The starting design is a 94-residue minibinder that lays its second and third helices against the target, a response regulatory domain-containing protein from Alphaproteobacteria.

Target sequence: MSMILVVDDDPTVRMIAAEILTTAGHQVIEAADGDEALTLVAANAFDLVVLDMLMPNKDGLETIVELRRARPQIRILAISSGGRMDASQLLRMALVFGADETMAKPLRSEAFSEAVSRLLSRAGVEPDPKSVAAELSAAPGVRGRSF

Starting binder sequence: SEEDEEDYEYLKAKLIHVYKLFEKMLRERILPVDPEKLERKFEILKELIEEVHEEEEGEEMRRKIFRKIEEYLDELEEDLEEARREKRERERRQ

A model of the two together, with the target as the first chain:
Amino acid sequence: MSMILVVDDDPTVRMIAAEILTTAGHQVIEAADGDEALTLVAANAFDLVVLDMLMPNKDGLETIVELRRARPQIRILAISSGGRMDASQLLRMALVFGADETMAKPLRSEAFSEAVSRLLSRAGVEPDPKSVAAELSAAPGVRGRSF
Amino acid sequence: SEEDEEDYEYLKAKLIHVYKLFEKMLRERILPVDPEKLERKFEILKELIEEVHEEEEGEEMRRKIFRKIEEYLDELEEDLEEARREKRERERRQ
């Protein structure tokens, strides 16, 4: 049982994702853009964000950067339309910026549910930190913050 | 275009510069928490820069990707330099 945020400007994608995740026993909240997503993350403790990389207001890369700043431990599954070269490039950029996994749309029920389960089983594992300076200054026994 | 080629060459040089700084820090035993993960990010960035440059179409997406890579490398460079300064300060105080 986990709390999951689904961020996509396409209401059909949000409905399909929410149906799959609620059937698996998770609580789902939806957002239509990155600004709404960041507002919800500031007010709620989510275990996972499913994030569309191509949205009109705030793009997915900017959203990942802000999510990691605000919630370093949150799990991020980046999604984008499949079959396009630029979508593949955006998903790889998402990994560089701190997404935990990527997946091409359309969301297939079994594969999507399995990816979410895998990400949630890793909850509490240190997120991929962005700042190396903070990593290098952390001595054994004095670790304070995730990055 | 000539502007695209200048952007590509600048970004390649930046990647190499920051990677060399990372290698120097490894030699000086200033290790990031997960250096293998950072190494993989450098490889992804190298591949993306070449792929995006070689594509004939998608100039707007190319410029967006290049700009984001530059932003990432700028932040990483500053973080690496800060880590080196902090180690030197600790060594002087001891």

The binder's Ile44, Leu45, Leu48, Ile69 and Tyr72 cover a nonpolar patch around the target's Met93, Val96 and Phe97, with salt bridges at the edges. All structures and binding changes described here are computational predictions, not experimental observations. Each variant makes one mutation in the incumbent, the best binder so far, and is compared with it.

What happens on changing leucine 80 to phenylalanine?

Result: Computed binding goes up, and this variant becomes the incumbent. Both side chains reach from the third helix to the target's Val132. The binder shifts, its Glu51 gaining a hydrogen bond to target Gln89 and its Ile65 meeting target Met85, while its Val52 leaves Gln89. The benefit may come from this resettling as much as from the ring itself.

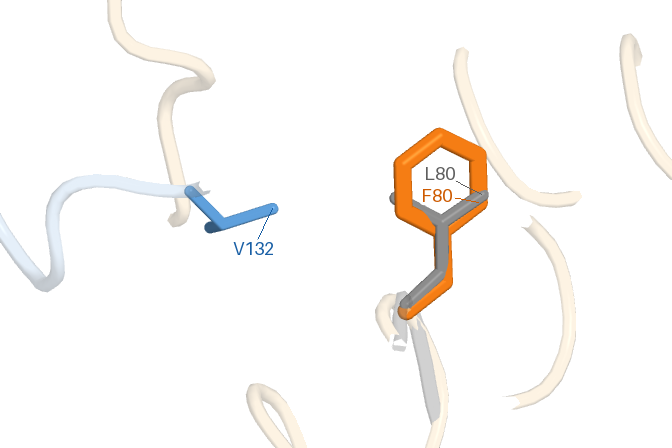
Leucine 80 (gray) to phenylalanine (orange) beside target Val132 (blue), with the old binder overlaid on the new pose. The close-ups each come from a single predicted structure, whose polar contacts are dashed; the discussion ignores those that don't recur across predictions.

How does glutamate 55 to glutamine fare?

Result: The calculation favors it, and it is carried forward. This loop residue keeps its hydrogen bond to target Gln89 and adds contact with target Met85, although the binder's Glu39, Glu51 and Met61 lose contacts. A neutral amide plausibly sits beside methionine more comfortably than a charge does.

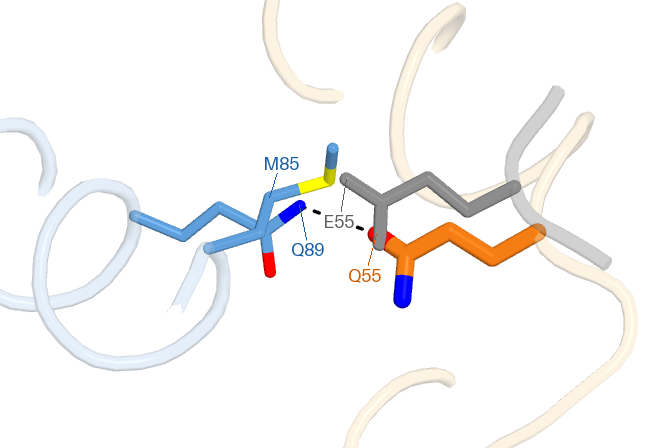
Glutamate 55 to glutamine, with target Met85 and Gln89.

What does leucine 45 to tyrosine do?

Result: The variant is predicted to bind far more weakly and is dropped. Leu45, in the second helix, rests against target Val96. With tyrosine the binder cannot be placed reliably, so its new contacts are unknown; the larger, more polar side chain may not fit.

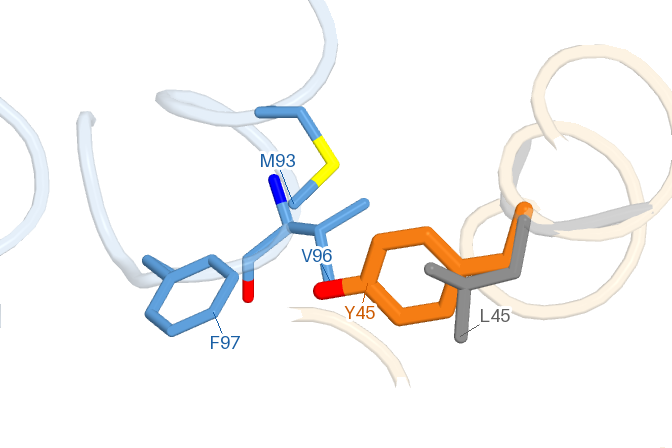
Leucine 45 to tyrosine, overlaid on the earlier pose with target Met93, Val96 and Phe97.

What follows from lysine 64 to tyrosine?

Result: Computed binding goes up sharply, giving a new incumbent. The lysine, in the third helix, forms a salt bridge with target Asp59. Tyrosine hydrogen-bonds to that aspartate and lies against both it and target Leu61, which suggests that the site rewards a broad packing surface. Binder Gln55 meanwhile loses its contact with target Met85.

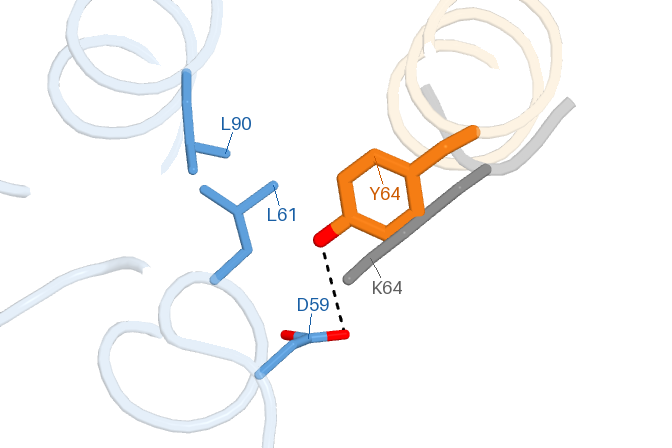
Lysine 64 to tyrosine, with target Asp59, Leu61 and Leu90.

Does alanine 83 to tyrosine make a difference?

Result: Predicted binding is about the same, so the incumbent stays. This third-helix alanine only grazes the target's Val132, Ala133 and Leu136. Tyrosine makes fuller contact with Val132 and Leu136 as the binder shifts, but the added packing brings no evident gain.

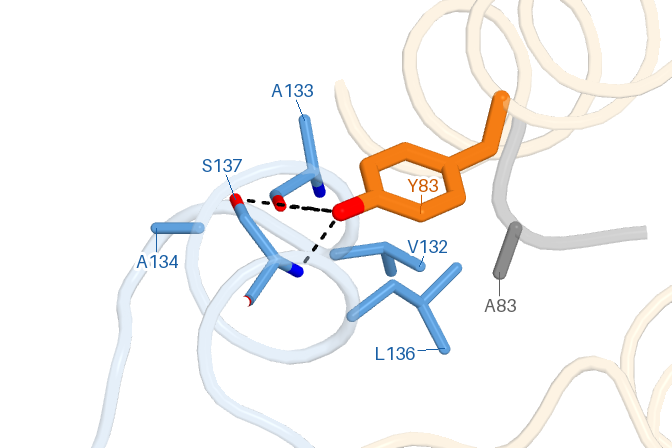
Alanine 83 to tyrosine, with target residues including Val132, Ala133 and Leu136.

What is the effect of aspartate 34 to glutamate?

Result: Computed binding holds level, and the mutation is not kept. The loop aspartate lies near the target's Glu126, which is also negative. Glutamate reaches far enough to touch it but presumably leaves any repulsion in place.

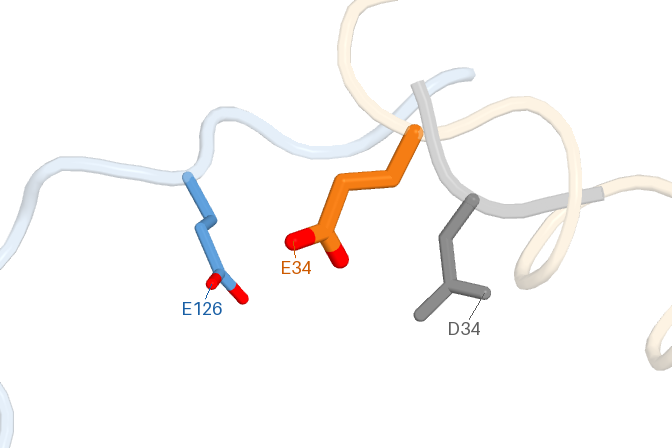
Aspartate 34 to glutamate, with target Glu126.

How does valine 52 to leucine compare?

Result: The calculation shows no clear preference, so valine stays. In the second helix, the longer leucine turns a glancing contact with target Gln89 into real packing. Nonpolar contact with this polar residue may be worth little.

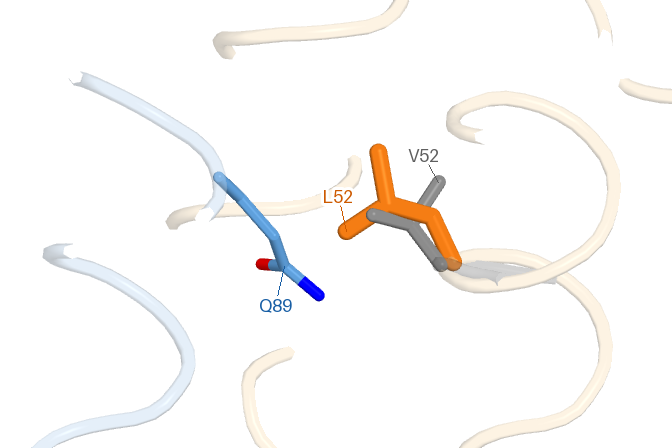
Valine 52 to leucine near target Gln89, with the old binder overlaid on the new pose.

What comes of isoleucine 30 to glutamine?

Result: Predicted binding hardly moves, and the incumbent stands. This loop position loses its contact with target Leu136. As the binder shifts, its Pro32 meets target Glu135 and its Met61 meets target Leu90, possibly offsetting the loss.

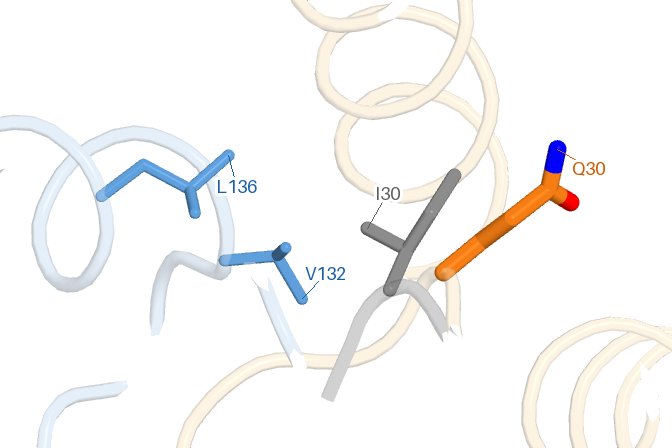
Isoleucine 30 to glutamine, with target Val132 and Leu136.

Does glutamate 43 to asparagine matter?

Result: Computed binding is essentially unchanged, and glutamate is retained. The pose moves, but neither side chain at this second-helix position stays in contact with the target.

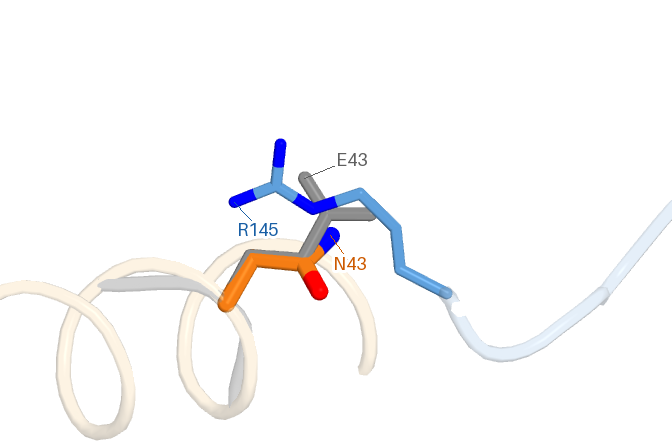
Glutamate 43 to asparagine and target Arg145, with the old binder overlaid on the new pose.

What about glutamate 82 to glutamine?

Result: The variant is predicted to bind about as well and is set aside. The third-helix glutamate touches target Ala133, while glutamine makes no lasting contact, so that interaction appears dispensable.

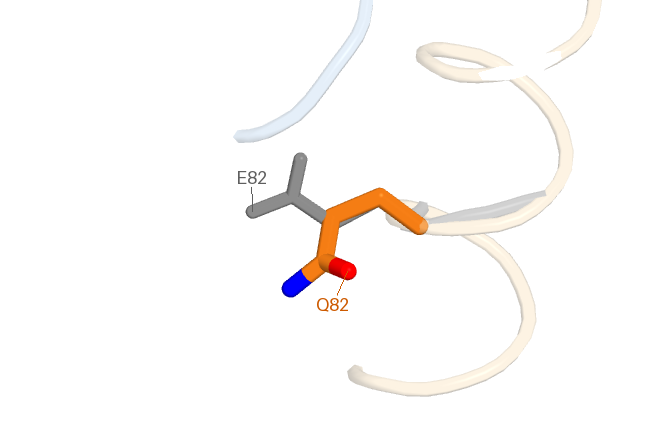
Glutamate 82 to glutamine, with the old binder overlaid on the new pose.

What happens with tyrosine 64 to phenylalanine?

Result: Computed binding stays about level, and tyrosine remains. Removing the hydroxyl removes the hydrogen bond to target Asp59, and binder Lys68 loses its salt bridge to target Glu62. The ring still lies against the target's Asp59 and Leu61, suggesting that its packing matters more than the hydrogen bond.

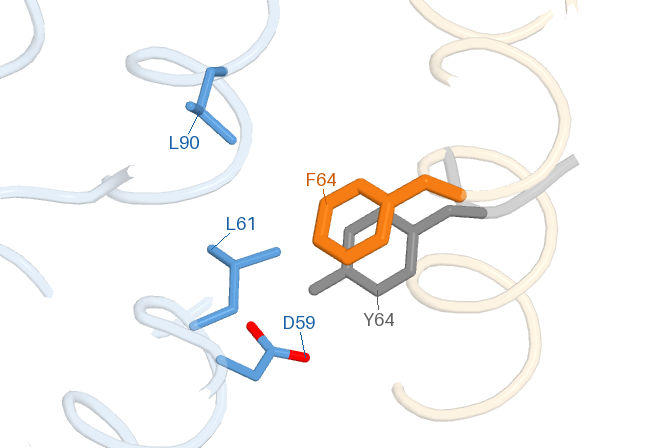
Tyrosine 64 to phenylalanine, with target Asp59, Leu61 and Leu90.

How does arginine 90 to glutamate fare?

Result: The calculation is indifferent, so arginine stays. Neither residue, late in the third helix, engages the target consistently, which probably explains why the charge reversal is tolerated.

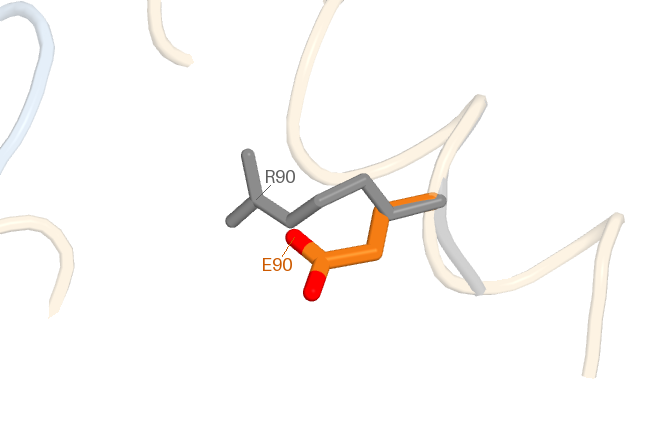
Arginine 90 to glutamate, with the old binder overlaid on the new pose.

What does glutamate 82 to isoleucine do?

Result: Predicted binding is much the same, and the incumbent holds. The contact with target Ala133 disappears, the pose shifts, and binder Lys68 parts from target Glu62. Like glutamine, the nonpolar isoleucine finds no regular partner here.

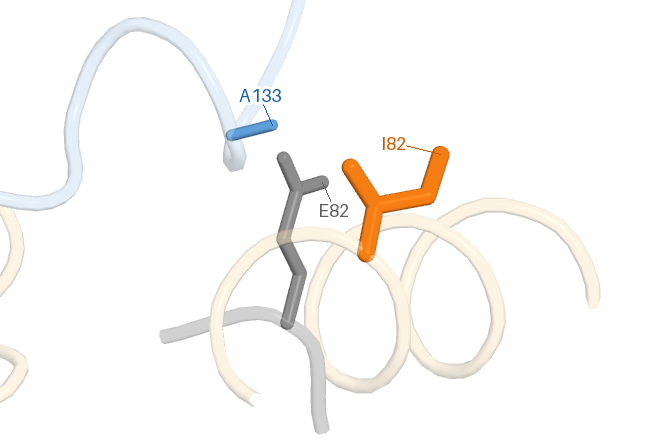
Glutamate 82 to isoleucine, with target Ala133.

What follows from lysine 37 to glutamine?

Result: Computed binding shows little change, and lysine is kept. This second-helix position touches target Asp128 in the starting design but has no persistent contact in the incumbent or the variant. The binder shifts, bringing its Val52 against target Gln89 and breaking the salt bridge between its Glu75 and target Lys130.

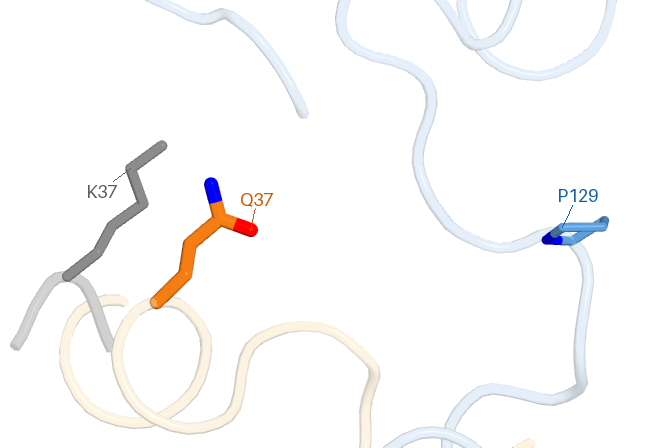
Lysine 37 to glutamine, with target Pro129.

What is the effect of lysine 68 to aspartate?

Result: The calculation strongly disfavors it, and it is discarded. From the third helix, lysine forms salt bridges with the target's Asp59 and Glu62 and lies along its Leu61 and Phe97. In a shifted pose, aspartate keeps only the Leu61 packing and puts a negative charge near Asp59. Trading attraction for repulsion is the likely cost, perhaps with the lost packing.

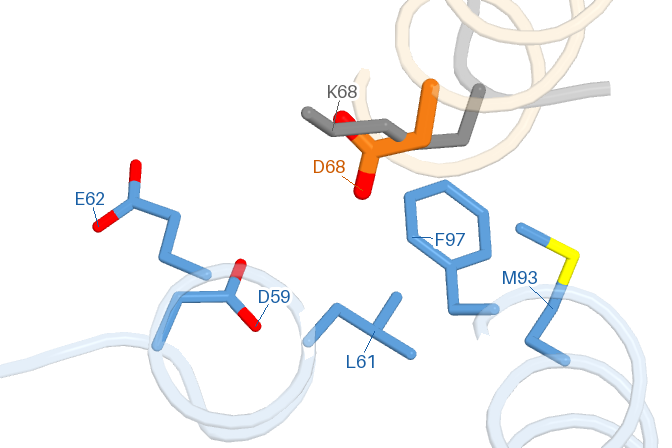
Lysine 68 to aspartate, with target Asp59, Leu61, Glu62, Met93 and Phe97.

Does leucine 31 to glycine make a difference?

Result: Predicted binding is about equal, so leucine stays. The loop leucine only brushes target Val132, and glycine only brushes target Phe147. In the altered pose, the binder's Asp79 and Phe80 reach Phe147 and its Met61 meets target Leu90, while its Glu75 loses target Lys130. These changes may cancel or may simply be minor.

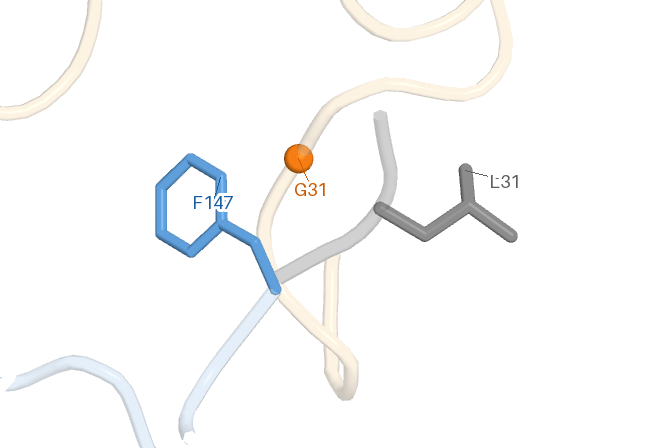
Leucine 31 to glycine and target Phe147, with the old binder overlaid on the new pose.

How does tyrosine 64 to asparagine compare?

Result: Computed binding goes down steeply, and tyrosine is kept. Asparagine scarcely reaches target Asp59 and loses target Leu61, while the binder's Lys68 and Tyr72 both lose target Phe97. Since phenylalanine matches tyrosine and both lysine and asparagine fall far short, the aromatic ring appears to be the important feature.

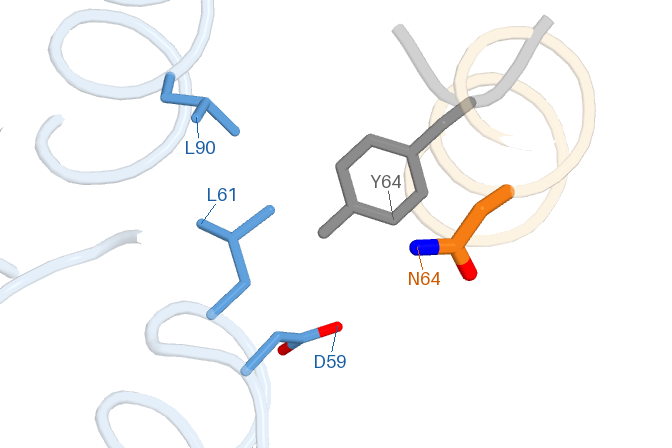
Tyrosine 64 to asparagine, with target Asp59, Leu61 and Leu90.

The best design overall combines leucine 80 to phenylalanine, glutamate 55 to glutamine and lysine 64 to tyrosine. It is predicted to bind far more tightly than the starting design, and its interface is modelled with confidence.

Final binder sequence: SEEDEEDYEYLKAKLIHVYKLFEKMLRERILPVDPEKLERKFEILKELIEEVHEQEEGEEMRRYIFRKIEEYLDELEEDFEEARREKRERERRQ

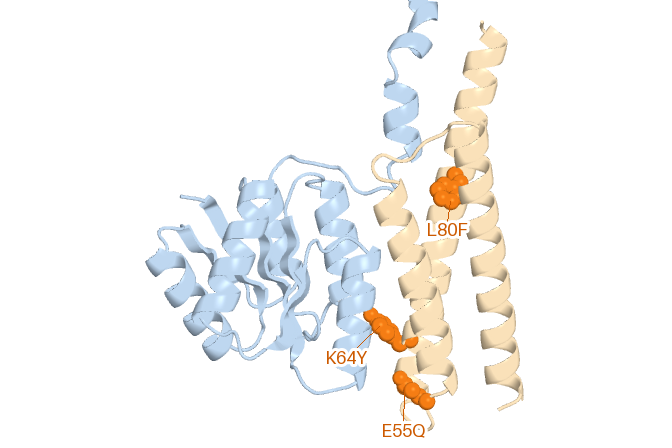
The final complex, with the target pale blue, the binder pale orange and the mutated side chains as orange spheres.

Against this target, the predictions favor an aromatic ring at binder position 64, lying on the target's Asp59 and Leu61, and a long, positive side chain at position 68, facing the target's Asp59 and Glu62. They prefer leucine to tyrosine at position 45, which joins the binder's Ile44, Leu48, Ile65, Ile69 and Tyr72 over the target's Met93, Val96 and Phe97. Salt bridges from binder Lys41 to target Asp128 and from binder Glu51 to target Arg92 border that patch, though no variant tests them.

The predictions also favor neutral glutamine at binder position 55, hydrogen-bonded to target Gln89, and phenylalanine at 80, which may act indirectly, as it is not among the final model's steady contacts. The mutations tried at binder positions 30, 31, 34, 37, 43, 52, 82, 83 and 90 leave computed binding about level, even when they add contact. What the predictions argue against is a bulky tyrosine at 45, a negative charge at 68 and loss of the ring at 64.